Tuning an antibody Fv against a DUF3299 protein

The target is a DUF3299 domain-containing protein from Phaeodactylibacter xiamenensis: MLNRYCFTLLICLTAFLANAQETIDWKLLSKVKFRTDYIEDLGAYYMKPKFSKEVEAYQGKEVILSGYFIPFNEQKMFFILSRYPLSSCYFCGAAGPESVVELQLKPEAVRRFRMDEQLTFKGKLTLNVNDIDHCNYILKNAEPYEP

The starting binder is an antibody Fv: VH: EVQLVQSGPELKKPGASVKVSCKASGYTFTGYNINWVRQAPGQGLEWMGWIITLIGKPTYADDFKGRFVFSLDTSVSTAYLQISSLKAEDTAVYYCERAGWDSNWGQGTLVTVSS VL: DIQVTQSPSSLSASVGDRVTITCITSTDTDFKPNWYQQKPGKVPKLLISGAEVLQPGVPSRFSGSGSGTDFTLTISSLQPEDVATYYCLQKGLKSETFGQGTKVEIK

In silico complex, binder last:
């Protein structure tokens, strides 16, 4: 009887702590190195990331990140949260691939945001090493966050 | 295959205008900015500015504010550099370059300004 | 307002020599420079992105390093086809700045 209640309380406490959100920043996400690899199946090169241990510790965790919203293709739902405004972002300018996060929004969170609007999102951080069709950083089930 | 093809060489007199075209192919034109770079004869590379192709917004280096105008025609995936009130010192090769971590250069356009 | 200084302005070396070119910026930015090669009569070619990432098809004798305001391009064993002018490009939020270039020749 007592062990069952103690075990239930411990499970609830650990579940509550495991769901805690952490605010991350672009300085953390910049702790990654890149190597250009050739993919024979595609006949193409890509810049393969090697994430630091600090970054890897956040794989699969719920995180909060602020940046500039860039809707590159609204019809295909390709949305970016960028460290830098559109003029300097990875896709359009000078910045490296570590400076963007692909936002995979929850369906109910999809709405019209302004280009270059500074916004905060929460979502599950996913580290992408091998899929050349997606950004190296992805926020899954993402939604706007207001503290 | 990404390609940037520029218009041919131009011979102009001082005071005239010129418009250099840069036609892009092999990629989504509005997904990458276009840089303009000048190289006078025997000189180094000089960044003139960029245009944000997604929204058509130019930014000019300080030395290129005024007589230099960047523009786009997204229906034909083309960027333009227009230079008005040409001076002899505008004689140079003008390059367009697709911005990004993997950049591609046009072949360059020689503009010669002589009286 | 970023100033970029390359050293040396020119150099002459023998085939097989190790060549080092430096790029010093007036301000530490978040952006790491690119390195370009321009052979005589040719368009510039991107060699290295982000100070250290070698572009596809660039020979492994080319490497880049550095941080802060000090960056280096190295050719570990100079070859005849490496005769060119080399430029670093410092990127920024509002502008970009080329170094003045380094002309590399064979003795």
């Amino acid at each position: 009887m007592l062990n069952r209640y103690c075990f239930t309380l411990l499970i609830c406490l650990t579940a509550f702590l495991a769901n805690a959100q952490e605010t991350i920043d672009w300085k953390l996400l910049s702790k990654v190195k890149f190597r250009t690899d050739y993919i024979e199946d595609l006949g193409a090169y890509y810049m393969k990331p090697k994430f630091s241990k600090e970054v890897e510790a956040y794989q699969g965790k719920e995180v909060i990140l602020s940046g500039y919203f860039i809707p590159f293709n609204e019809q295909k739902m390709f949305f970016i949260l960028s460290r830098y405004p559109l003029s300097s972002c990875y896709f359009c300018g000078a910045a490296g691939p570590e400076s963007v996060v692909e936002l995979q929004l929850k369906p109910e969170a999809v709405r019209r945001f302004r280009m270059d609007e500074q916004l905060t999102f929460k979502g599950k951080l996913t580290l992408n090493v091998n899929d050349i069709d997606h950004c190296n950083y992805i926020l899954k089930n993402a939604e706007p966050y207001e503290p | 295959e990404v390609q940037l093809v520029q218009s041919g060489p131009e011979l102009k007199k001082p005071g005239a205008s010129v418009k250099v075209s840069c036609k892009a192919s092999g990629y989504t034109f509005t997904g990458y900015n276009i840089n303009w770079v000048r190289q006078a004869p025997g000189q180094g590379l000089e960044w003139m500015g960029w245009i944000i192709t997604l929204i058509g917004k130019p930014t000019y280096a300080d030395d290129f504010k005024g007589r230099f105008v960047f523009s786009l025609d997204t229906s034909v995936s083309t960027a333009y550099l227009q230079i008005s009130s040409l001076k002899a010192e505008d004689t140079a090769v003008y390059y367009c370059e697709r911005a990004g971590w993997d950049s591609n250069w046009g072949q360059g356009t020689l503009v010669t300004v002589s009286s | 307002d970023i100033q970029v200084t390359q050293s040396p302005s020119s150099l002459s070396a023998s085939v097989g020599d190790r060549v080092t070119i430096t790029c010093i910026t007036s301000t530490d930015t978040d952006f790491k420079p690119n390195w370009y090669q321009q052979k005589p009569g040719k368009v510039p070619k991107l060699l290295i992105s982000g100070a250290e990432v070698l572009q596809p098809g660039v020979p492994s004798r080319f490497s880049g390093s550095g941080s802060g305001t000090d960056f280096t391009l190295t050719i570990s064993s100079l070859q005849p086809e490496d005769v060119a002018t080399y430029y670093c490009l410092q990127k920024g939020l509002k502008s970009e700045t080329f170094g003045q270039g380094t002309k590399v020749e064979i003795k």

The site centers on the target's stretch from Y84 to P97, where loops and short helices expose both hydrophobic side chains and backbone. Strands carrying T36, M47 and F72 lie alongside. Binder residues are marked VH or VL, and unmarked residues belong to the target. Numbering is sequential along each chain, without an antibody scheme. Every structure and binding outcome here is computed, and none is measured.

Design 1. Problem: VL D30 forms a salt bridge with the target's R83. What does D to Y at position 30 do? Solution: Predicted binding is weaker, so the starting design remains the current lead. The variant cannot be placed reliably on the target. Losing the negative charge or adding a bulky ring could be responsible.

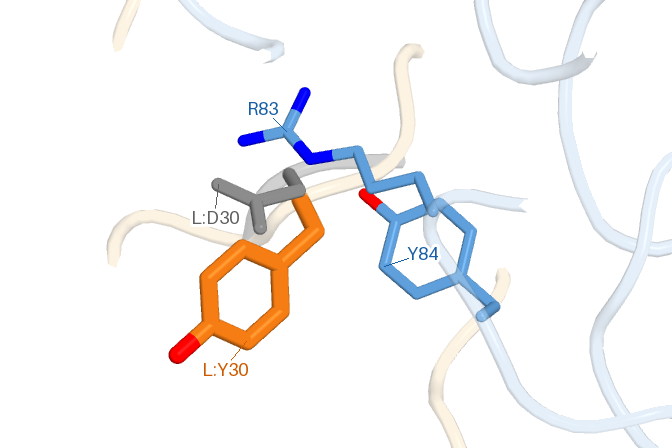
D to Y at VL position 30 is shown near R83 and Y84, with the old side chain gray, the new one orange and target residues blue. Each close-up shows one of several predicted models, with close polar atoms joined by dashes; the text counts only contacts that most of the models share.

Design 2. Problem: VL L54 hydrogen-bonds to T36 through its backbone, and VL G92 grazes S88. What follows from L to Y at position 54 with G to A at position 92? Solution: The pair comes out behind in the prediction and is dropped. Its binding geometry is uncertain, so contacts cannot tell us which substitution is at fault.

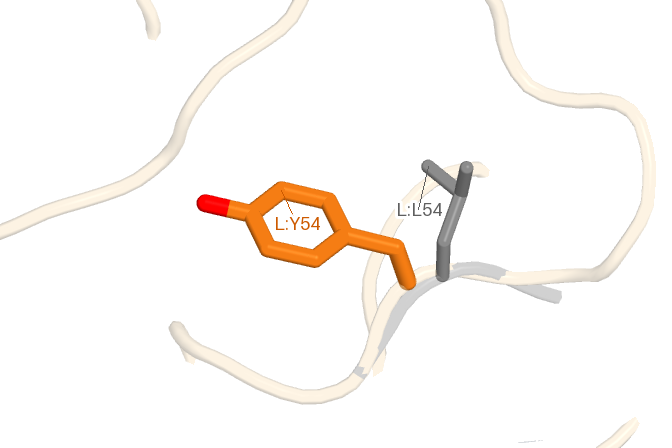
L to Y at VL position 54 is shown, with no target residue close enough to draw.

Design 3. Problem: VH I55 rests against L86, while VL L93 lies against Y84 and makes a backbone hydrogen bond to S88. How do I to R at VH position 55 and L to T at VL position 93 fare? Solution: Predicted affinity decreases, and the current lead stands. No dependable complex emerges. Both substitutions put polar groups at hydrophobic contacts, and either might carry the cost.

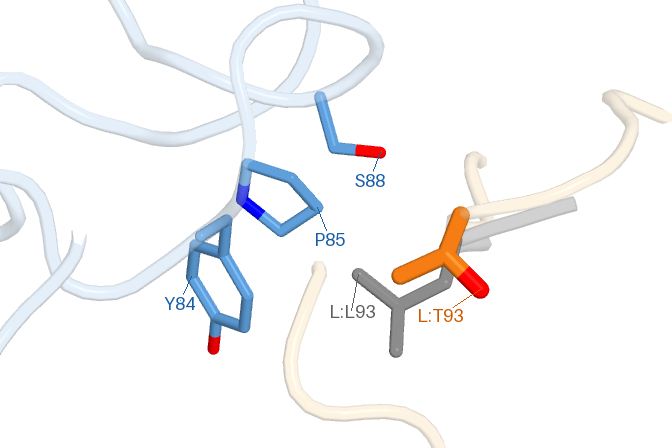
L to T at VL position 93 is shown with Y84, P85 and S88.

Design 4. Problem: VH I52 contacts L86 and S87, and VL F31 sits against Y84, A94 and A95. What happens with I to Q at VH position 52 and F to W at VL position 31? Solution: The combination is expected to reduce affinity and is set aside. Its placement is unresolved, but glutamine may suit L86 poorly, or tryptophan may be too large.

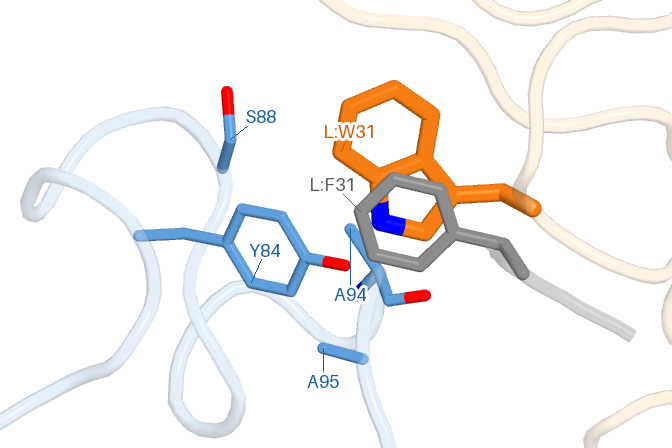
F to W at VL position 31 is shown with Y84, S88, A94 and A95.

Design 5. Problem: VH W101 spans M47, Y90, A95, G96 and P97 and hydrogen-bonds to the A95 backbone. VL F31 meets Y84, A94 and A95. What of W to L at VH position 101 with F to L at VL position 31? Solution: Predicted binding is weaker, and neither is kept. The modelled arrangement is unreliable, though leucine plausibly covers too little of the surface beneath one or both rings.

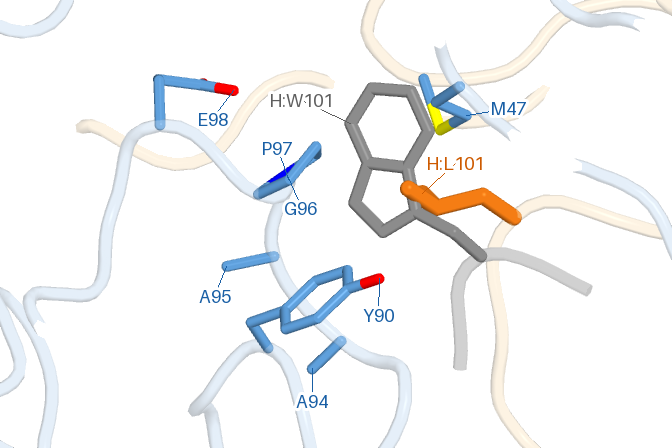
W to L at VH position 101 is shown with M47, Y90 and A94 through E98.

Design 6. Problem: VH I55 leans on L86, while VL Q55 has no lasting target contact. What do I to T at VH position 55 and Q to G at VL position 55 bring? Solution: This design comes out ahead in the prediction and becomes the current lead. VH T55 only brushes L86 and M115, and VL G55 brushes T36. VH W101 loses its hydrogen bond to A95 and its packing against A95 and G96, so the contacts do not explain the gain. Glycine may let the VL loop settle more easily, but this pair cannot separate the substitutions.

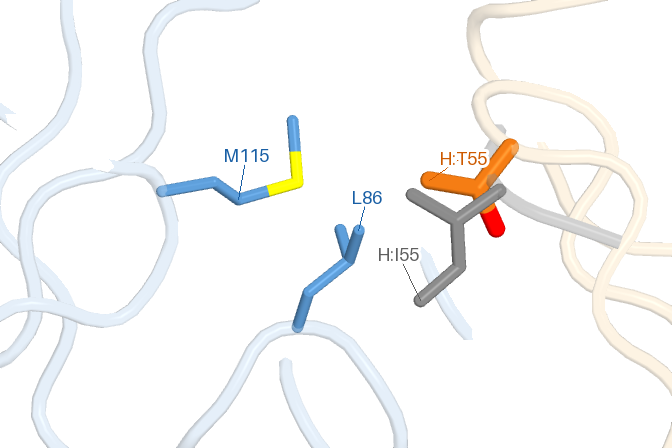
I to T at VH position 55 is shown with L86 and M115.

Design 7. Problem: VL F31 now contacts Y84, S88, A94 and A95, and VL L54 keeps its backbone bond to T36. What about F to K at position 31 with L to F at position 54? Solution: Predicted affinity decreases sharply, leaving design 6 as the current lead. The new contacts cannot be trusted. A charge in a largely nonpolar niche is a likely cost, though the ring at VL position 54 may contribute.

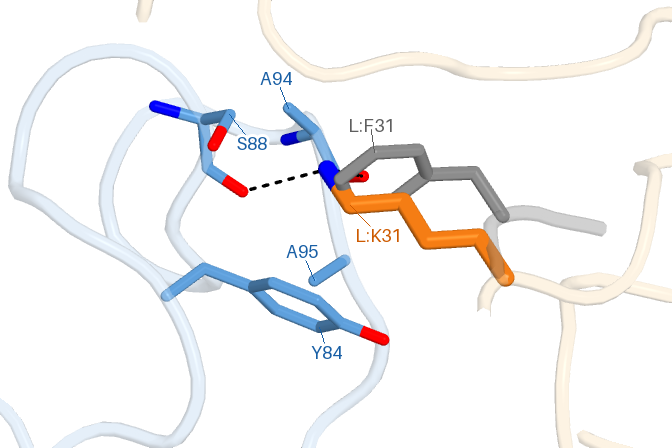
F to K at VL position 31 is shown with Y84, S88, A94 and A95.

Design 8. Problem: VH G31 lies just within reach of F72 and F91. What does G to I at position 31 do? Solution: Predicted binding is far stronger, giving a new current lead. VH I31 nestles against F72, F78 and F91, and neighboring VH Y32 gains contact with F91. This lone substitution earns the credit, probably because its branched hydrocarbon buries an aromatic patch that glycine leaves exposed.

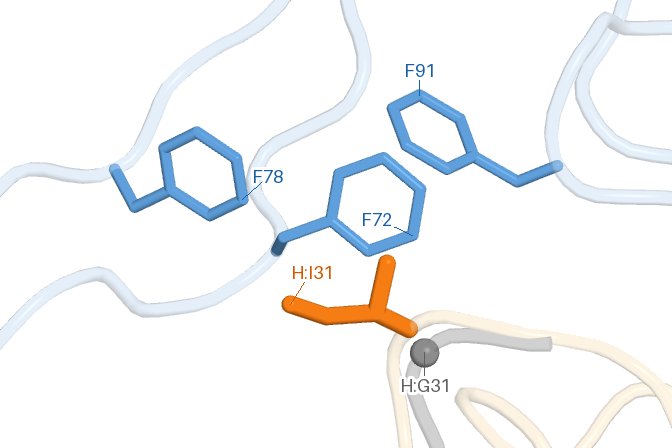
G to I at VH position 31 is shown with F72, F78 and F91.

Design 9. Problem: VH L54 contacts F72, L86 and M115. VL K91 lies along G93 and A94 and hydrogen-bonds to the G93 backbone. How do L to V at VH position 54 and K to W at VL position 91 fare? Solution: They come out far behind in the prediction and are discarded. The binding mode is unclear. Valine may fall short of the hydrophobic patch, or a rigid indole may not fit where slender lysine reaches the backbone.

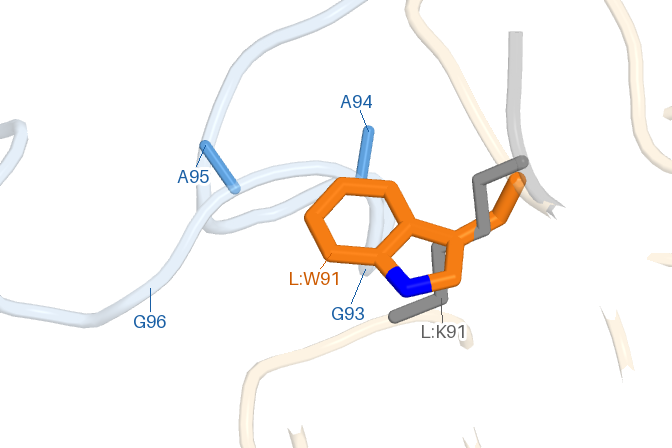
K to W at VL position 91, laid onto the earlier design's pose, is shown with G93, A94, A95 and G96.

Design 10. Problem: VH G100 skims G93, the target residue to which VL K91 hydrogen-bonds. What follows from G to L at VH position 100 and K to G at VL position 91? Solution: Predicted affinity decreases, so design 8 stays the current lead. VH L100 reaches Y90, while VH W101 loses Y90 and picks up Y45. VH A99 loses C92, and VL G91 holds no steady contact. Leucine may displace its neighbors, and the lost lysine bond may also matter.

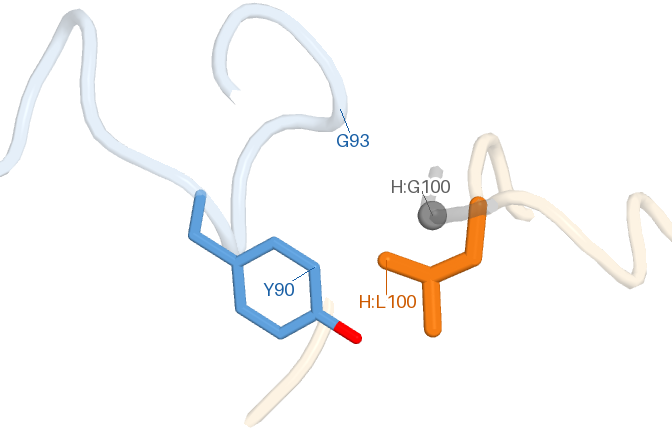
G to L at VH position 100 is shown with Y90 and G93.

Design 11. Problem: VL G55 lightly touches T36. What does G to R at position 55 do? Solution: It is expected to reduce affinity greatly and is not kept. Arginine only grazes M47, while VL P56 gains contact with T36. These small shifts hardly explain the loss, but the loop may need glycine's small size or backbone freedom.

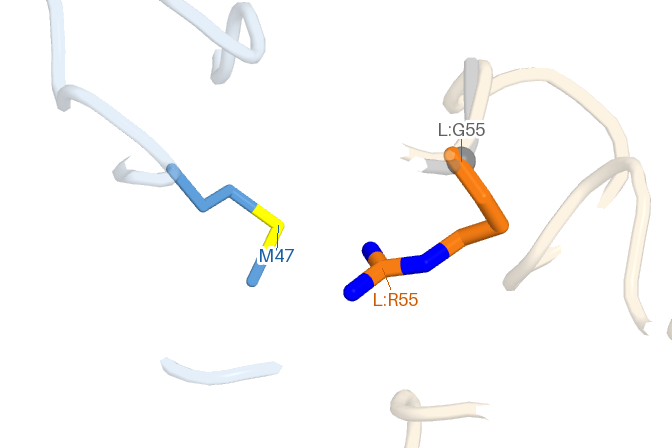
G to R at VL position 55 is shown with M47.

Design 12. Problem: In the current lead, VL D30 has no steady partner, and VL L93 offers only its backbone bond to S88. What of D to E at position 30 with L to F at position 93? Solution: Predicted affinity increases, and both substitutions enter the current lead. VL E30 hydrogen-bonds to Y84, while VL F93 keeps the backbone bond and presses against Y84 and S88. The longer acid, the broader ring or both may help by engaging Y84.

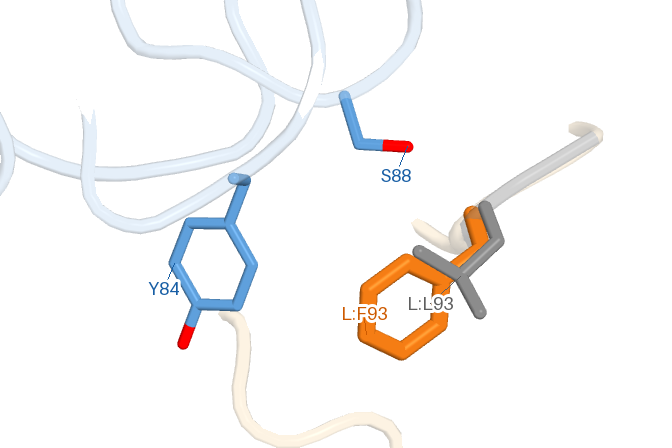
L to F at VL position 93 is shown with Y84 and S88.

Design 13. Problem: VH I31 covers F72, F78 and F91, and the VL L54 backbone bonds to T36. What happens with I to L at VH position 31 and L to F at VL position 54? Solution: Predicted binding is much weaker, and design 12 holds. Both new residues keep those contacts, but VH N33 loses a backbone hydrogen bond with F91. Different branching may nudge the VH loop. However, designs 2 and 7 also lose with a ring at VL position 54, so the blame stays open.

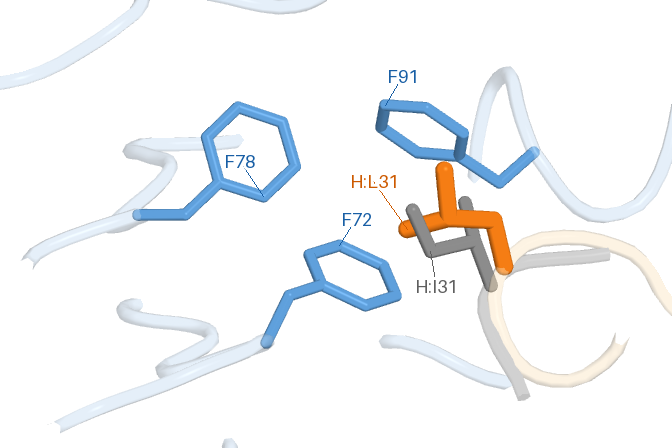
I to L at VH position 31 is shown with F72, F78 and F91.

Design 14. Problem: VH D102 makes no persistent contact with the target. What does D to N at position 102 do? Solution: The substitution is expected to enhance affinity and joins the current lead. VH N102 merely brushes M47, too little to explain the result. Since asparagine keeps roughly the same shape, the benefit may come from removing an unpaired charge beside a nonpolar surface.

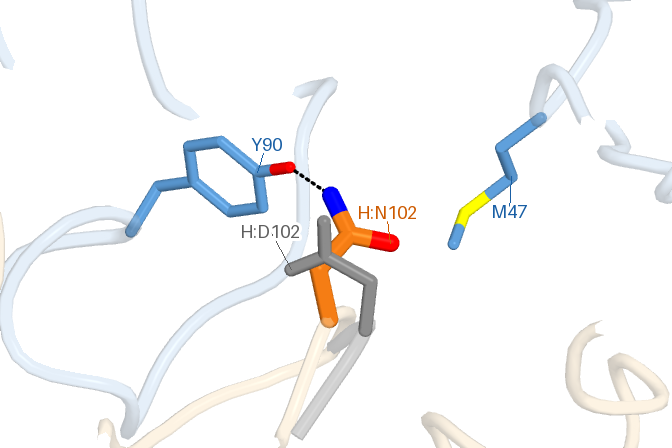
D to N at VH position 102 is shown with M47 and Y90.

Design 15. Problem: VL G55 still skims T36. How does G to Q at position 55, restoring the starting residue, fare? Solution: It comes out behind in the prediction, so glycine stays. Glutamine grazes T36 and M47, and VL P56 gains T36, but VL F93 loses its packing against S88. A side chain here may shift how VL sits, which suggests that glycine contributes to the gain in design 6.

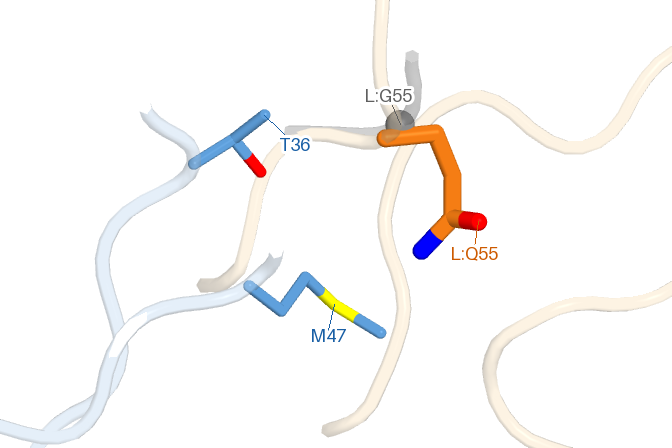
G to Q at VL position 55 is shown with T36 and M47.

Design 16. Problem: VL G92 makes glancing contact with A94. What does G to L at position 92 bring? Solution: Predicted affinity is essentially unchanged, and design 14 remains the current lead. Leucine also just grazes A94, while VL E30 gains packing against Y84. The position seems to have spare room, hinting that the tyrosine is the costlier substitution in design 2.

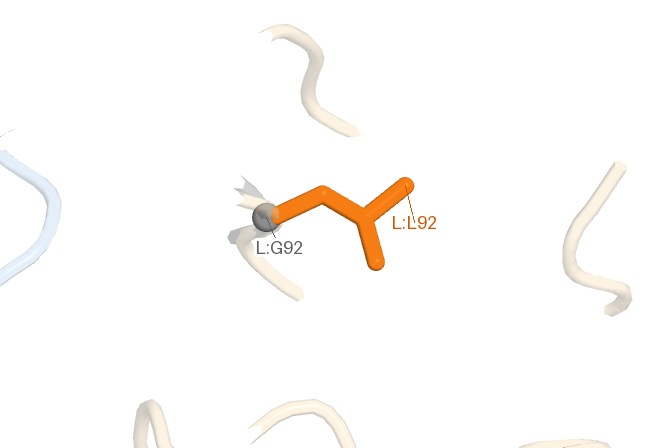
G to L at VL position 92 is shown, with no target residue close enough to draw.

Design 17. Problem: VH L54 sits against F72, L86 and M115, and VL G55 brushes T36. What follows from L to Q at VH position 54 and G to S at VL position 55? Solution: Predicted affinity decreases steeply, and neither is kept. VH Q54 retains L86 and M115 but loses F72. VL S55 grazes M47, and VL F93 again loses packing against S88. Polarity in the hydrophobic patch, the loss of glycine or both could be responsible.

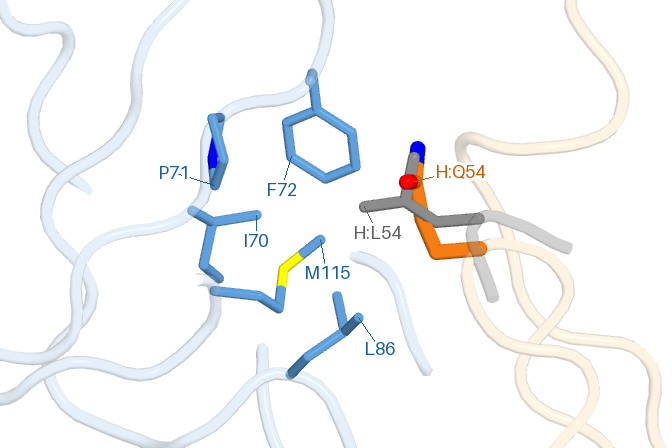
L to Q at VH position 54 is shown with I70, P71, F72, L86 and M115.

The best overall is design 14, which has a confidently modelled interface and comes out far ahead of the start in the prediction. It carries VH I31, T55 and N102 with VL E30, G55 and F93.

Its sequence is: VH: EVQLVQSGPELKKPGASVKVSCKASGYTFTIYNINWVRQAPGQGLEWMGWIITLTGKPTYADDFKGRFVFSLDTSVSTAYLQISSLKAEDTAVYYCERAGWNSNWGQGTLVTVSS VL: DIQVTQSPSSLSASVGDRVTITCITSTDTEFKPNWYQQKPGKVPKLLISGAEVLGPGVPSRFSGSGSGTDFTLTISSLQPEDVATYYCLQKGFKSETFGQGTKVEIK

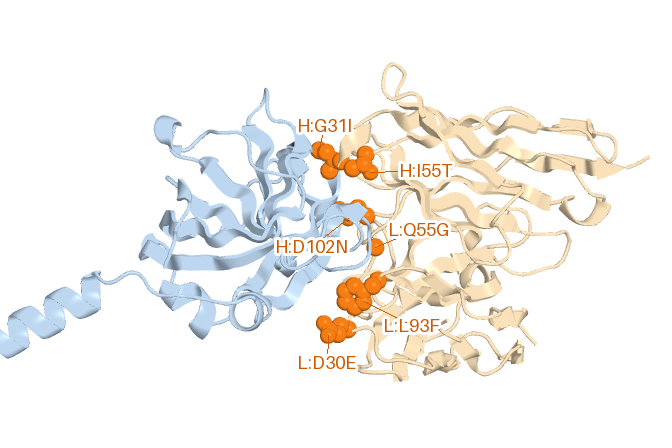
The whole final complex is shown with the target pale blue, the binder pale orange and the side chains that differ from the start as orange spheres.

What does this target want from a binder? In VH, the predictions favor hydrophobic cover: isoleucine at position 31 against the target's F72, F78 and F91, isoleucine at 52 and leucine at 54 around L86, and tryptophan at 101 across M47, Y90 and P97. At VH position 102 they prefer a neutral amide to an acid.

In VL, they favor phenylalanines at 31 and 93 and glutamate at 30 around the target's Y84, lysine at 91 against the G93 backbone, and glycine at 55. In the final model, VL E52 also forms a salt bridge with K33, and the VL L54 backbone holds T36.

The preferences at VH positions 31 and 102 and VL position 55 rest on single substitutions, while most others come from pairs and are less certain. With that caution, the predictions argue against polar or smaller replacements at the main hydrophobic contacts, aromatic rings at VL positions 30, 54 and 91, and adding a side chain at VL position 55.